Engineer: The target is a bacterial ArsR family transcriptional regulator: MARAGTSRTFTDTSEDARLAHAKQAPPSTETPPKPAHDLCEVEGFHPEAIARALSDLPDPNEAQRVADLFALLADPSRVRILHALAREELCVCDVAAVTGLSVSAVSHQLRLLRRAGAVAYRKEGRMAYYRLVDTRLAQLLQEVVQDAR

The starting binder is an antibody Fv: VH: DVQLQESGPSLVKPSQTLSLTCSVTGDSVTSNYWSWIRKFPGNRLEYMGYVSSSGSAYYNPSLKSRISITRDTSKNQYYLDLNSVTTEDTATYYCANDDGLYWGQGTLVTVSA VL: DIVLTQSPATLSVTPGNSVSLSCRASQSDDLTVHWYQQKSHESPRLLIKATSTLMSGIPSRFSGSGSGTDFTLSINSVETEDFGMYFCQQNNEAPYTFGGGTKLEIK

Predicted complex (target, then binder):
């Protein structure tokens, strides 16, 4: 019988408490220090701990929105581009000069960020000036960059 | 919990300047882009412009030099001034952060003699 | 300027049925649109960001899609609270523009 890790993934995320009764267990018991920490070695449920964990668990849609926000920061070049745009409205060439990236690499990243709604631009003459517009992303970026220093 | 509230006159005479205030709570006017949008009778929306986190402004070219958007960081407010109004400027005026997450309630401004 | 044309101007629907609202842009090969709902006596509410990203707190019966110049807001199983005005907007290229709106009303 396959047993998933220490996560309590054998059951769905139902709010109902389940009987924490182990079937007559095989000899396998307590977790060794390293290899089995993430396995569920004893069949049983801990209703009070589960209820506490469920009380404010993000639903799948909330979890996805958080993951998408962090995915925008999951590239070092993108972090540097976003940080520069949080400080100034810059054209592609200015962003390239600040970050040391090629114009084509910056253009690619700006297109990706624009499609995600993280940046917007305005034209002034023949120049397009970009800015960071996503409020949540800007707040997150400020916090995580500060912590990394 | 960011909140925006418009304030200002509900009636302005033609050729005068329409002046509105947006009061911001829950965020600083220096940490976002802040916009003015208006809705005409007949449900047409027009983006008027923004003031940046650094205090510079962008204006819709259709408003040309009639518009000014400024801010006061000590009061945590930003402002709309629209000069030389006509009856065609009658609309509901909204302040909003620029990505559209937070909007004021809107204030109807009527331009008539 | 990028012109956004919304159709139909008015859409009558029986609650429980599904609808699609159209927004067509006059140009762009990299454009995305945002979708707002505005009910009577309320401010606009952002539903969909960047064509397809559902905003926090918006029911999952709303979805957005499209590319190029053609964009769609879909409402699966319309509820009575969904009636009101719907606007698309682009803010990729200034001057930023809104569509003319679609009124969703009870049939």
């Amino acid at each position: 019988m396959a047993r998933a890790g220490t996560s309590r993934t054998f059951t769905d995320t139902s709010e109902d408490a389940r009987l924490a009764h182990a079937k007559q267990a095989p000899p396998s018991t307590e977790t060794p220090p390293k290899p089995a920490h993430d396995l569920c070695e004893v069949e049983g449920f801990h209703p009070e701990a589960i209820a506490r964990a469920l009380s404010d668990l993000p639903d799948p849609n909330e979890a996805q929105r958080v993951a998408d926000l962090f995915a925008l920061l999951a590239d070092p070049s993108r972090v540097r581009i976003l940080h520069a745009l949080a400080r100034e409205e810059l054209c592609v060439c200015d962003v390239a000069a600040v970050t040391g990236l090629s114009v084509s690499a910056v253009s690619h990243q700006l297109r990706l960020l624009r499609r995600a709604g993280a940046v917007a631009y305005r034209k002034e003459g023949r120049m397009a000036y970009y800015r960071l517009v996503d409020t949540r992303l800007a707040q997150l970026l400020q916090e995580v960059v500060q912590d990394a220093r | 919990d960011v909140q925006l509230q418009e304030s200002g006159p509900s009636l302005v005479k033609p050729s005068q300047t329409l002046s509105l205030t947006c009061s911001v709570t829950g965020d600083s006017v220096t940490s976002n882009y802040w916009s003015w949008i208006r809705k005409f009778p007949g449900n047409r929306l027009e983006y008027m412009g923004y003031v940046s986190s650094s205090g510079s402004a962008y204006y819709n070219p259709s408003l040309k030099s009639r518009i000014s958007i400024t801010r006061d960081t000590s009061k945590n407010q930003y402002y709309l001034d629209l000069n030389s109004v006509t009856t065609e400027d009658t609309a509901t005026y909204y302040c909003a952060n620029d990505d559209g997450l937070y909007w004021g309630q809107g204030t109807l401004v009527t331009v008539s003699a | 300027d990028i012109v956004l044309t919304q159709s139909p101007a008015t859409l009558s629907v029986t609650p429980g049925n599904s609808v699609s609202l159209s927004c067509r842009a006059s140009q762009s090969d990299d454009l995305t649109v945002h979708w707002y709902q505005q009910k009577s006596h309320e401010s606009p509410r952002l539903l969909i960001k960047a064509t397809s990203t559902l905003m926090s707190g918006i029911p999952s019966r709303f979805s957005g899609s499209g590319s190029g110049t053609d964009f769609t807001l879909s409402i699966n199983s319309v509820e009575t609270e969904d009636f009101g005005m719907y606007f698309c907007q682009q803010n990729n290229e200034a001057p930023y523009t809104f569509g003319g709106g679609t009124k969703l009303e009870i049939k």

With each chain numbered sequentially, where does the antibody sit?

Analyst: It covers an arginine-rich surface of the target, including helical Arg111, Arg114 and Arg115, strands carrying Tyr121, Arg122 and Arg131, acidic loop residues Glu88, Glu89 and Asp134, and a helix bearing Thr135 and Gln139. All structures and outcomes here come from computer predictions of the interface, not measurements.

Engineer: One candidate changes light-chain Ala50 to Leu and Glu93 to Lys. Ala50 grazes target residues 115 to 117, while Glu93 lies against target Tyr121 and salt-bridges Lys123. What happens?

Analyst: Predicted binding is much weaker, with no reliable placement of the antibody. Lysine may repel Lys123, or leucine may crowd its neighbours; the pair cannot be separated.

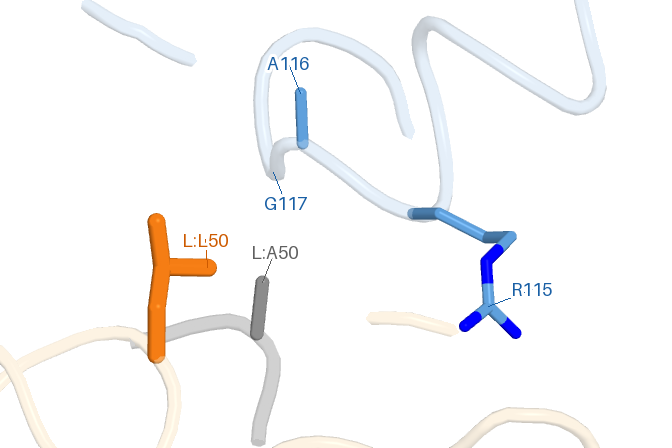
Light-chain Ala50 (gray) to Leu (orange), with target Arg115, Ala116 and Gly117 (blue). Here and below, any dashes link polar atoms that lie close in one sampled model; the discussion ignores those that don't recur across predictions.

Engineer: What about heavy-chain Tyr33 to Phe with light-chain Tyr96 to Arg? Tyr33 rests against target Glu89 and Arg131, and Tyr96 hydrogen-bonds to Arg131 and the Tyr121 backbone.

Analyst: The modelled interface deteriorates sharply, leaving no trustworthy pose. A positive charge beside Arg131 is a plausible cause, though removing the Tyr33 hydroxyl could contribute.

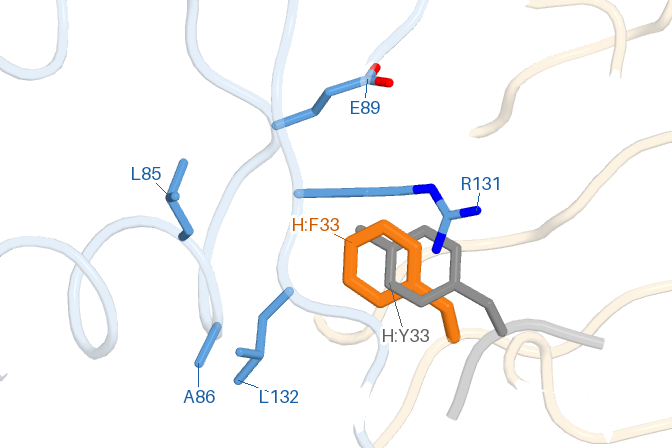
Heavy-chain Tyr33 to Phe, with target Glu89, Arg131 and Leu132.

Engineer: Suppose that light-chain Tyr96 goes to His instead, alongside heavy-chain Leu101 to Gly. Leu101 only brushes target Thr135.

Analyst: That is expected to hurt. Histidine keeps the bond to Arg131 but not to Tyr121, and glycine makes no lasting contact. Light-chain Lys49 also loses its hydrogen bond to the target Gly117 backbone. Either change could be responsible.

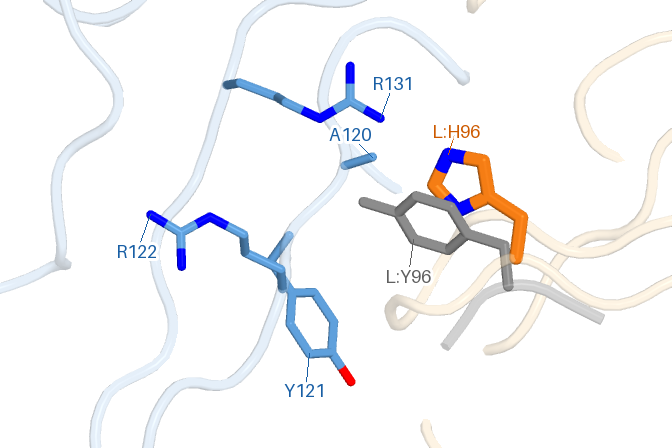
Light-chain Tyr96 to His, with target Ala120, Tyr121, Arg122 and Arg131.

Engineer: Light-chain Met55 just reaches target Arg65. How does Met55 to Leu fare?

Analyst: Predicted binding is about the same, so the baseline stands. Leucine is equally peripheral, and a hydrogen bond appearing between heavy-chain Tyr33 and target Glu89 brings no clear benefit.

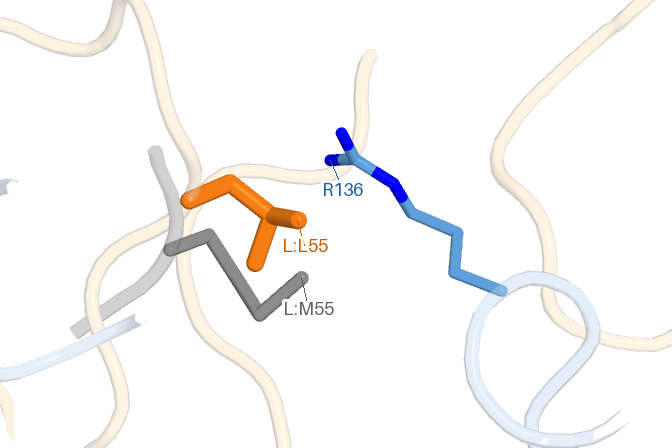
Light-chain Met55 to Leu, with target Arg136.

Engineer: Take heavy-chain Asp98 to Ile with light-chain Thr32 to Glu. Asp98 salt-bridges target Arg131, and Thr32 skims Arg114 and Arg115.

Analyst: It is a large predicted loss, and no dependable pose emerges. Isoleucine cannot balance the charge of Arg131, a likely cost, but the glutamate's share is unknown.

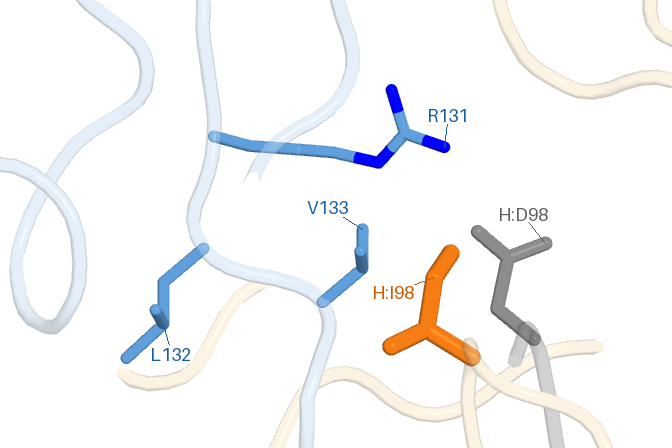
Heavy-chain Asp98 to Ile, with target Arg131, Leu132 and Val133.

Engineer: And light-chain Asp29 to Ser, where the aspartate has no persistent partner on the target?

Analyst: The modelled interface holds level, and the change is not kept. Serine only grazes target Tyr121, so the lost charge seems to contribute little.

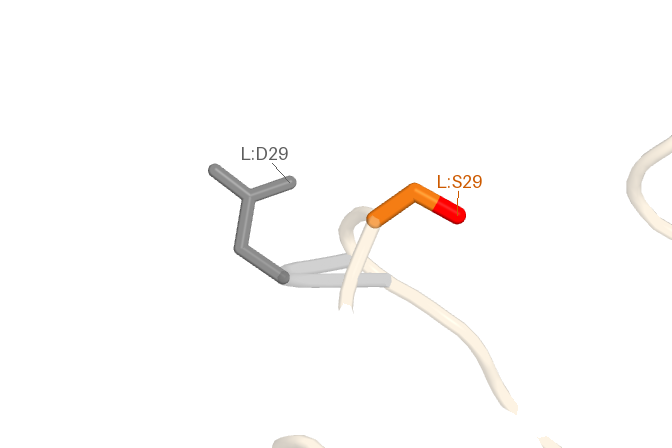
Light-chain Asp29 to Ser, with the old binder laid onto the new pose and no target residue close enough to draw.

Engineer: What does heavy-chain Leu101 to Ser do alone, given leucine's faint contact with target Thr135?

Analyst: Predicted binding is weaker. Serine has no stable target contact, and the bond from light-chain Lys49 to target Gly117 disappears again. Leucine's hydrophobic bulk may support the CDR-H3 loop, which would also fit the glycine candidate.

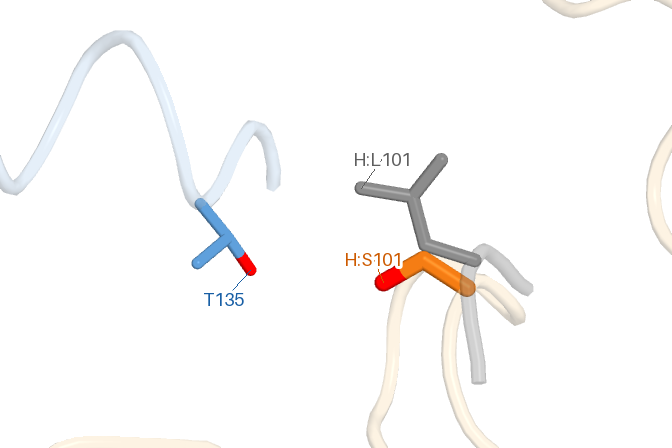
Heavy-chain Leu101 to Ser, with target Thr135.

Engineer: Consider heavy-chain Asp27 to Tyr and Ser54 to Arg. Neither original residue consistently touches the target.

Analyst: The modelled interface improves, and this becomes the baseline. Tyr27 lies against target Thr135 and Gln139, hydrogen-bonding to the latter, while Arg54 salt-bridges Glu88. Light-chain Asn92 gains a bond to target Arg114, though light-chain Glu93 loses its packing against Lys123. The longer side chains probably extend the footprint, but neither can be credited alone.

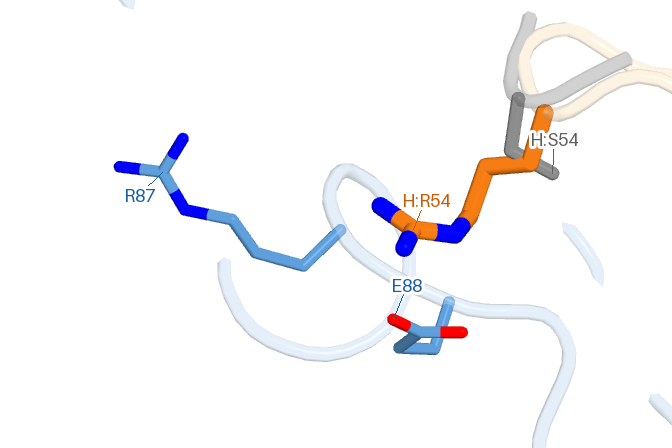
Heavy-chain Ser54 to Arg, with target Arg87 and Glu88.

Engineer: Heavy-chain Asn32 hydrogen-bonds to target Thr135. What comes of Asn32 to Arg?

Analyst: There is no appreciable predicted difference, so Asn32 stays. Arginine bonds to the target Leu132 backbone instead, while heavy-chain Tyr27 and Tyr33 lose packing against Thr135 and Glu89, respectively. It looks like an even trade.

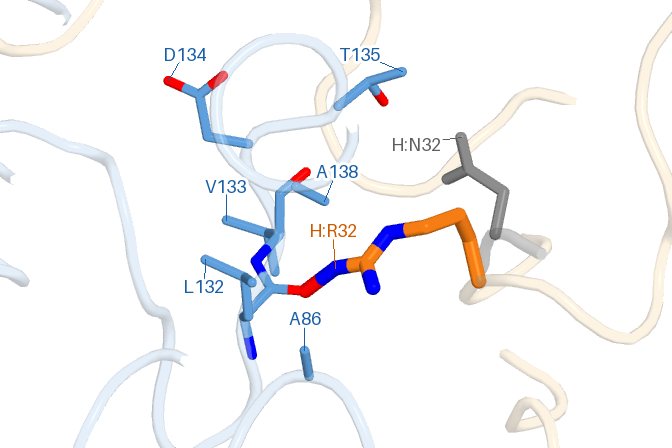
Heavy-chain Asn32 to Arg, with target Leu132, Asp134 and Thr135.

Engineer: How about heavy-chain Asp98 to Ile by itself? On this baseline, the aspartate pairs with target Arg131 and touches Val133.

Analyst: That is expected to hurt badly. Isoleucine retains the Val133 contact but forfeits the salt bridge, and several light-chain contacts rearrange. Hydrophobic contact apparently cannot replace the charge pair, which may also account for the earlier loss with isoleucine here.

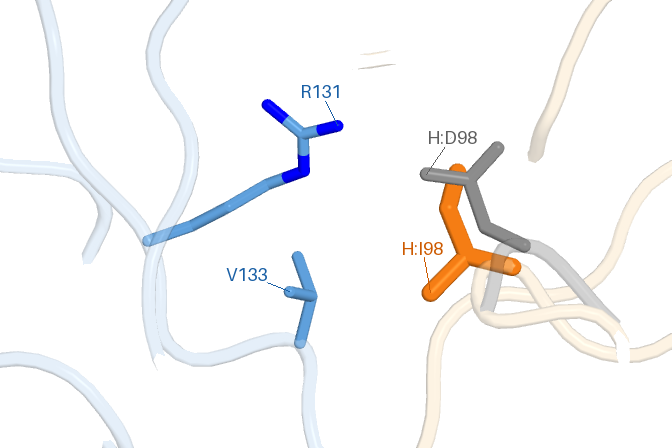
Heavy-chain Asp98 to Ile, with target Arg131 and Val133.

Engineer: Another candidate has heavy-chain Tyr33 to Asp and Tyr50 to Val. Both tyrosines hydrogen-bond to target Glu89 and lean on Arg131, and Tyr50 also bonds to Arg122.

Analyst: The modelled interface deteriorates. Asp33 salt-bridges Arg131, but Val50 makes no reliable contact. The pose shifts, and light-chain bonds to target Arg114 and Tyr121 are lost. An extra charge pair seems a poor exchange for two rings offering both surface and hydrogen bonds.

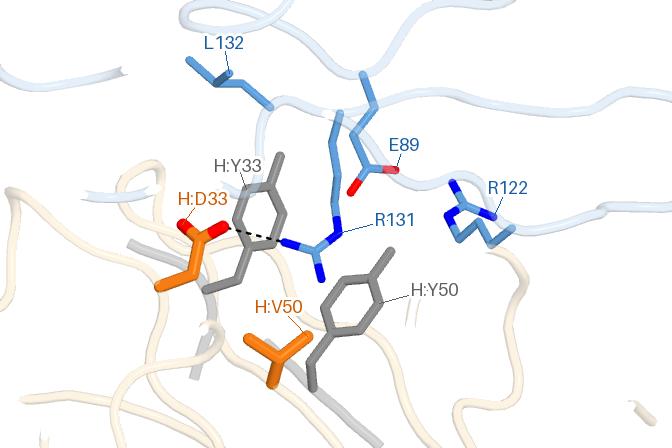
Heavy-chain Tyr33 to Asp and Tyr50 to Val, with target Glu89, Arg122 and Arg131.

Engineer: Light-chain Leu54 has only marginal contact with target Arg65. Does Leu54 to Ile matter?

Analyst: Predicted binding is essentially unchanged, and Leu54 remains. Isoleucine grazes the same residue, as one might expect from a similar side chain at the rim.

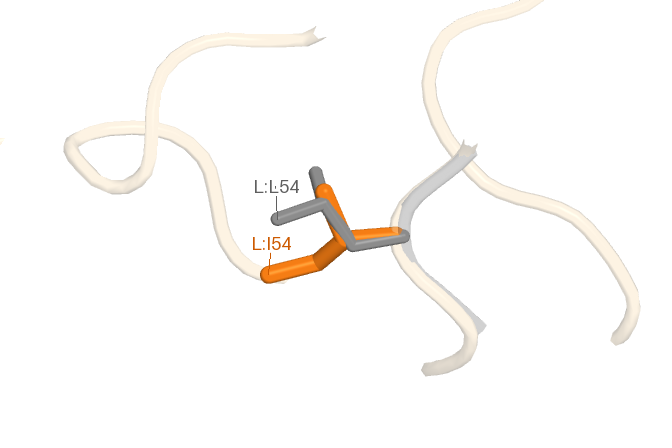
Light-chain Leu54 to Ile, with no target residue close enough to draw.

Engineer: What about light-chain Asn91 to Gly? The asparagine lightly touches target Ala120 and Tyr121.

Analyst: It is a predicted gain and joins the baseline. Glycine itself only brushes Ala120, but light-chain Asn92 now forms a backbone-to-backbone hydrogen bond with Tyr121, and light-chain Glu93 bonds to Tyr121 and rests against Lys123. Some contacts go, including the bond from light-chain Tyr96 to Tyr121. Glycine's small size and flexibility may let CDR-L3 settle along the target strand.

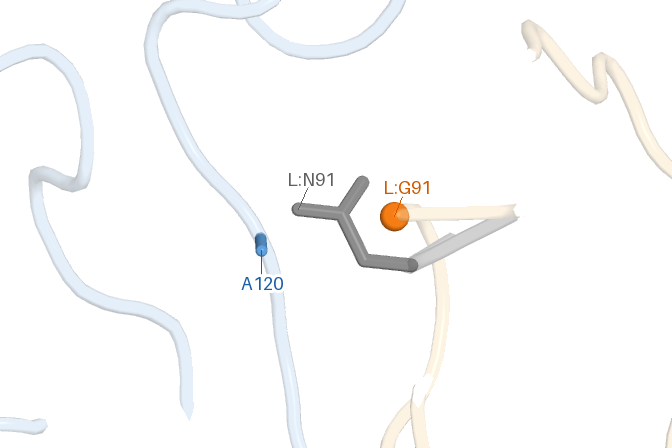
Light-chain Asn91 to Gly, with target Ala120.

Engineer: Now take heavy-chain Asn97 to Tyr with light-chain Ala50 to Asp. Asn97 hydrogen-bonds to target Thr135, and Ala50 sits against Ala116.

Analyst: Predicted binding is far weaker, with no credible pose. Tyrosine may be too bulky, or aspartate may fit badly in alanine's space. Both candidates that enlarge Ala50 fare poorly, but each carries a second change.

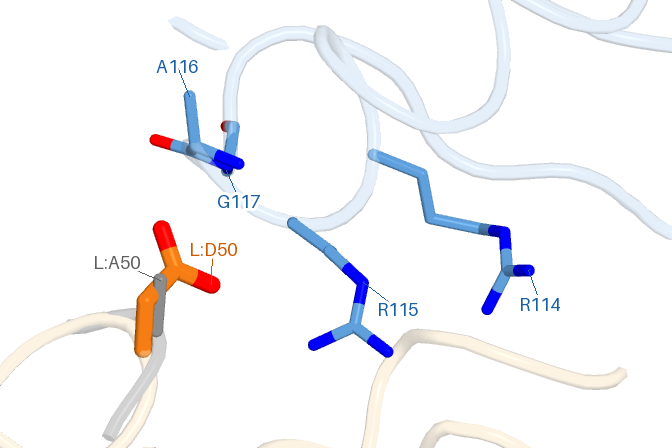
Light-chain Ala50 to Asp, with target Arg114, Arg115, Ala116 and Gly117.

Engineer: Light-chain Tyr96 now contacts target Ala120 and hydrogen-bonds to Arg131. What follows from Tyr96 to Leu?

Analyst: This is expected to help, and it is carried forward. Leucine hardly reaches Arg131, but heavy-chain Tyr50 now hydrogen-bonds to it, and heavy-chain Tyr33 and Asp99 gain packing against target Leu132 and Asp134. Hydrogen bonds to target Gln139, Glu89 and Gly117 are lost. A smaller, nonpolar residue may let the heavy chain seat better; the earlier arginine and histidine are polar and come with other changes.

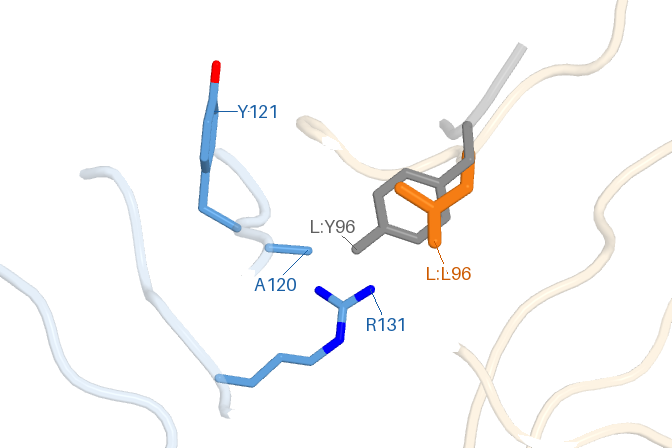
Light-chain Tyr96 to Leu, with target Ala120, Tyr121 and Arg131.

Engineer: And heavy-chain Asp98 to Glu, at the salt bridge to target Arg131?

Analyst: The modelled interface is about as good as before, so Asp98 stays. Glutamate keeps the bridge and adds contact with target Val133. Set beside isoleucine, this suggests that charge matters more than length.

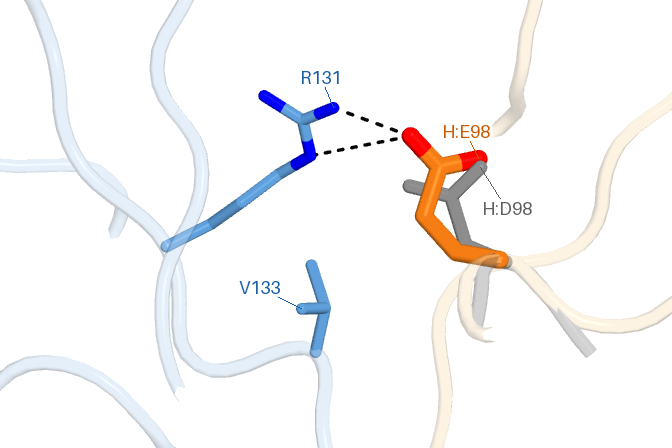
Heavy-chain Asp98 to Glu, with target Arg131 and Val133.

Engineer: Suppose that same Asp98 to Glu comes with light-chain Ala94 to Ser. Ala94 lies against target Arg122 and shares a backbone hydrogen bond with Tyr121.

Analyst: There is neither a clear predicted gain nor a loss, and the baseline holds. Glutamate behaves as before, while serine keeps alanine's contacts and adds bonds to Arg131 and the Tyr121 backbone. Heavy-chain Tyr50 bonds to Arg122, and light-chain Glu93 salt-bridges Lys123. The contacts do not explain why these additions bring no benefit.

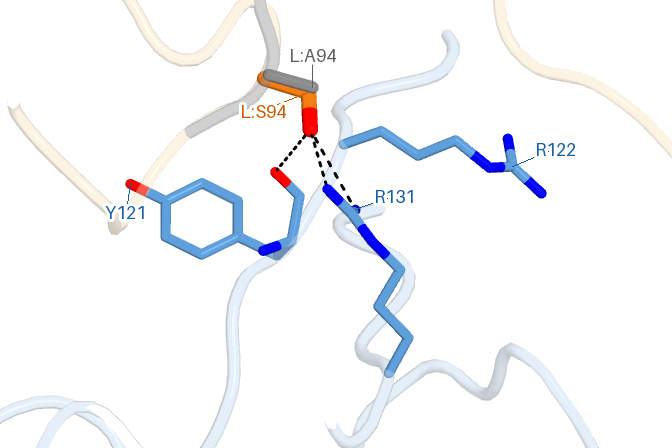
Light-chain Ala94 to Ser, with target Tyr121, Arg122 and Arg131.

Engineer: Which design comes out best overall?

Analyst: The one with heavy-chain Asp27 to Tyr and Ser54 to Arg, plus light-chain Asn91 to Gly and Tyr96 to Leu. Its modelled interface is confident and far better than at the start. Its sequence is: VH: DVQLQESGPSLVKPSQTLSLTCSVTGYSVTSNYWSWIRKFPGNRLEYMGYVSSRGSAYYNPSLKSRISITRDTSKNQYYLDLNSVTTEDTATYYCANDDGLYWGQGTLVTVSA VL: DIVLTQSPATLSVTPGNSVSLSCRASQSDDLTVHWYQQKSHESPRLLIKATSTLMSGIPSRFSGSGSGTDFTLSINSVETEDFGMYFCQQGNEAPLTFGGGTKLEIK

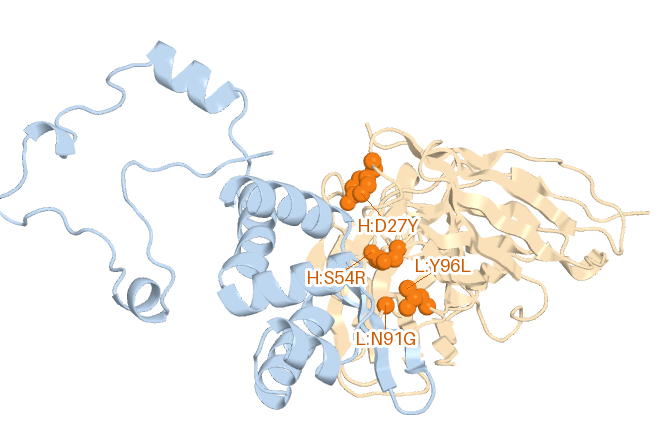
The final complex, with the target pale blue, the binder pale orange and side chains that differ from the start as orange spheres.

Engineer: What does this target want from a binder?

Analyst: The predictions favor an acid at heavy-chain 98 facing target Arg131, with heavy-chain Tyr33 and Tyr50 covering Arg131 and Glu89. They also favor leucine at heavy-chain 101 and, as a pair, heavy-chain Tyr27 and Arg54 reaching target Thr135 and Glu88. In the light chain, they favor glycine at 91 and leucine at 96, with the CDR-L3 backbone bonded to target Tyr121.

The best model also retains light-chain Asp30 against target Arg111, Arg114 and Arg115, light-chain Lys49 against Asp134, and heavy-chain Asp99 against Thr135, although no candidate changes them.

The clearest things to avoid are replacing the acid at heavy-chain 98 with a hydrophobic residue and shrinking heavy-chain Leu101. Paired changes also caution, less firmly, against positive charges at light-chain 93 or 96 and extra bulk at light-chain 50 or heavy-chain 97.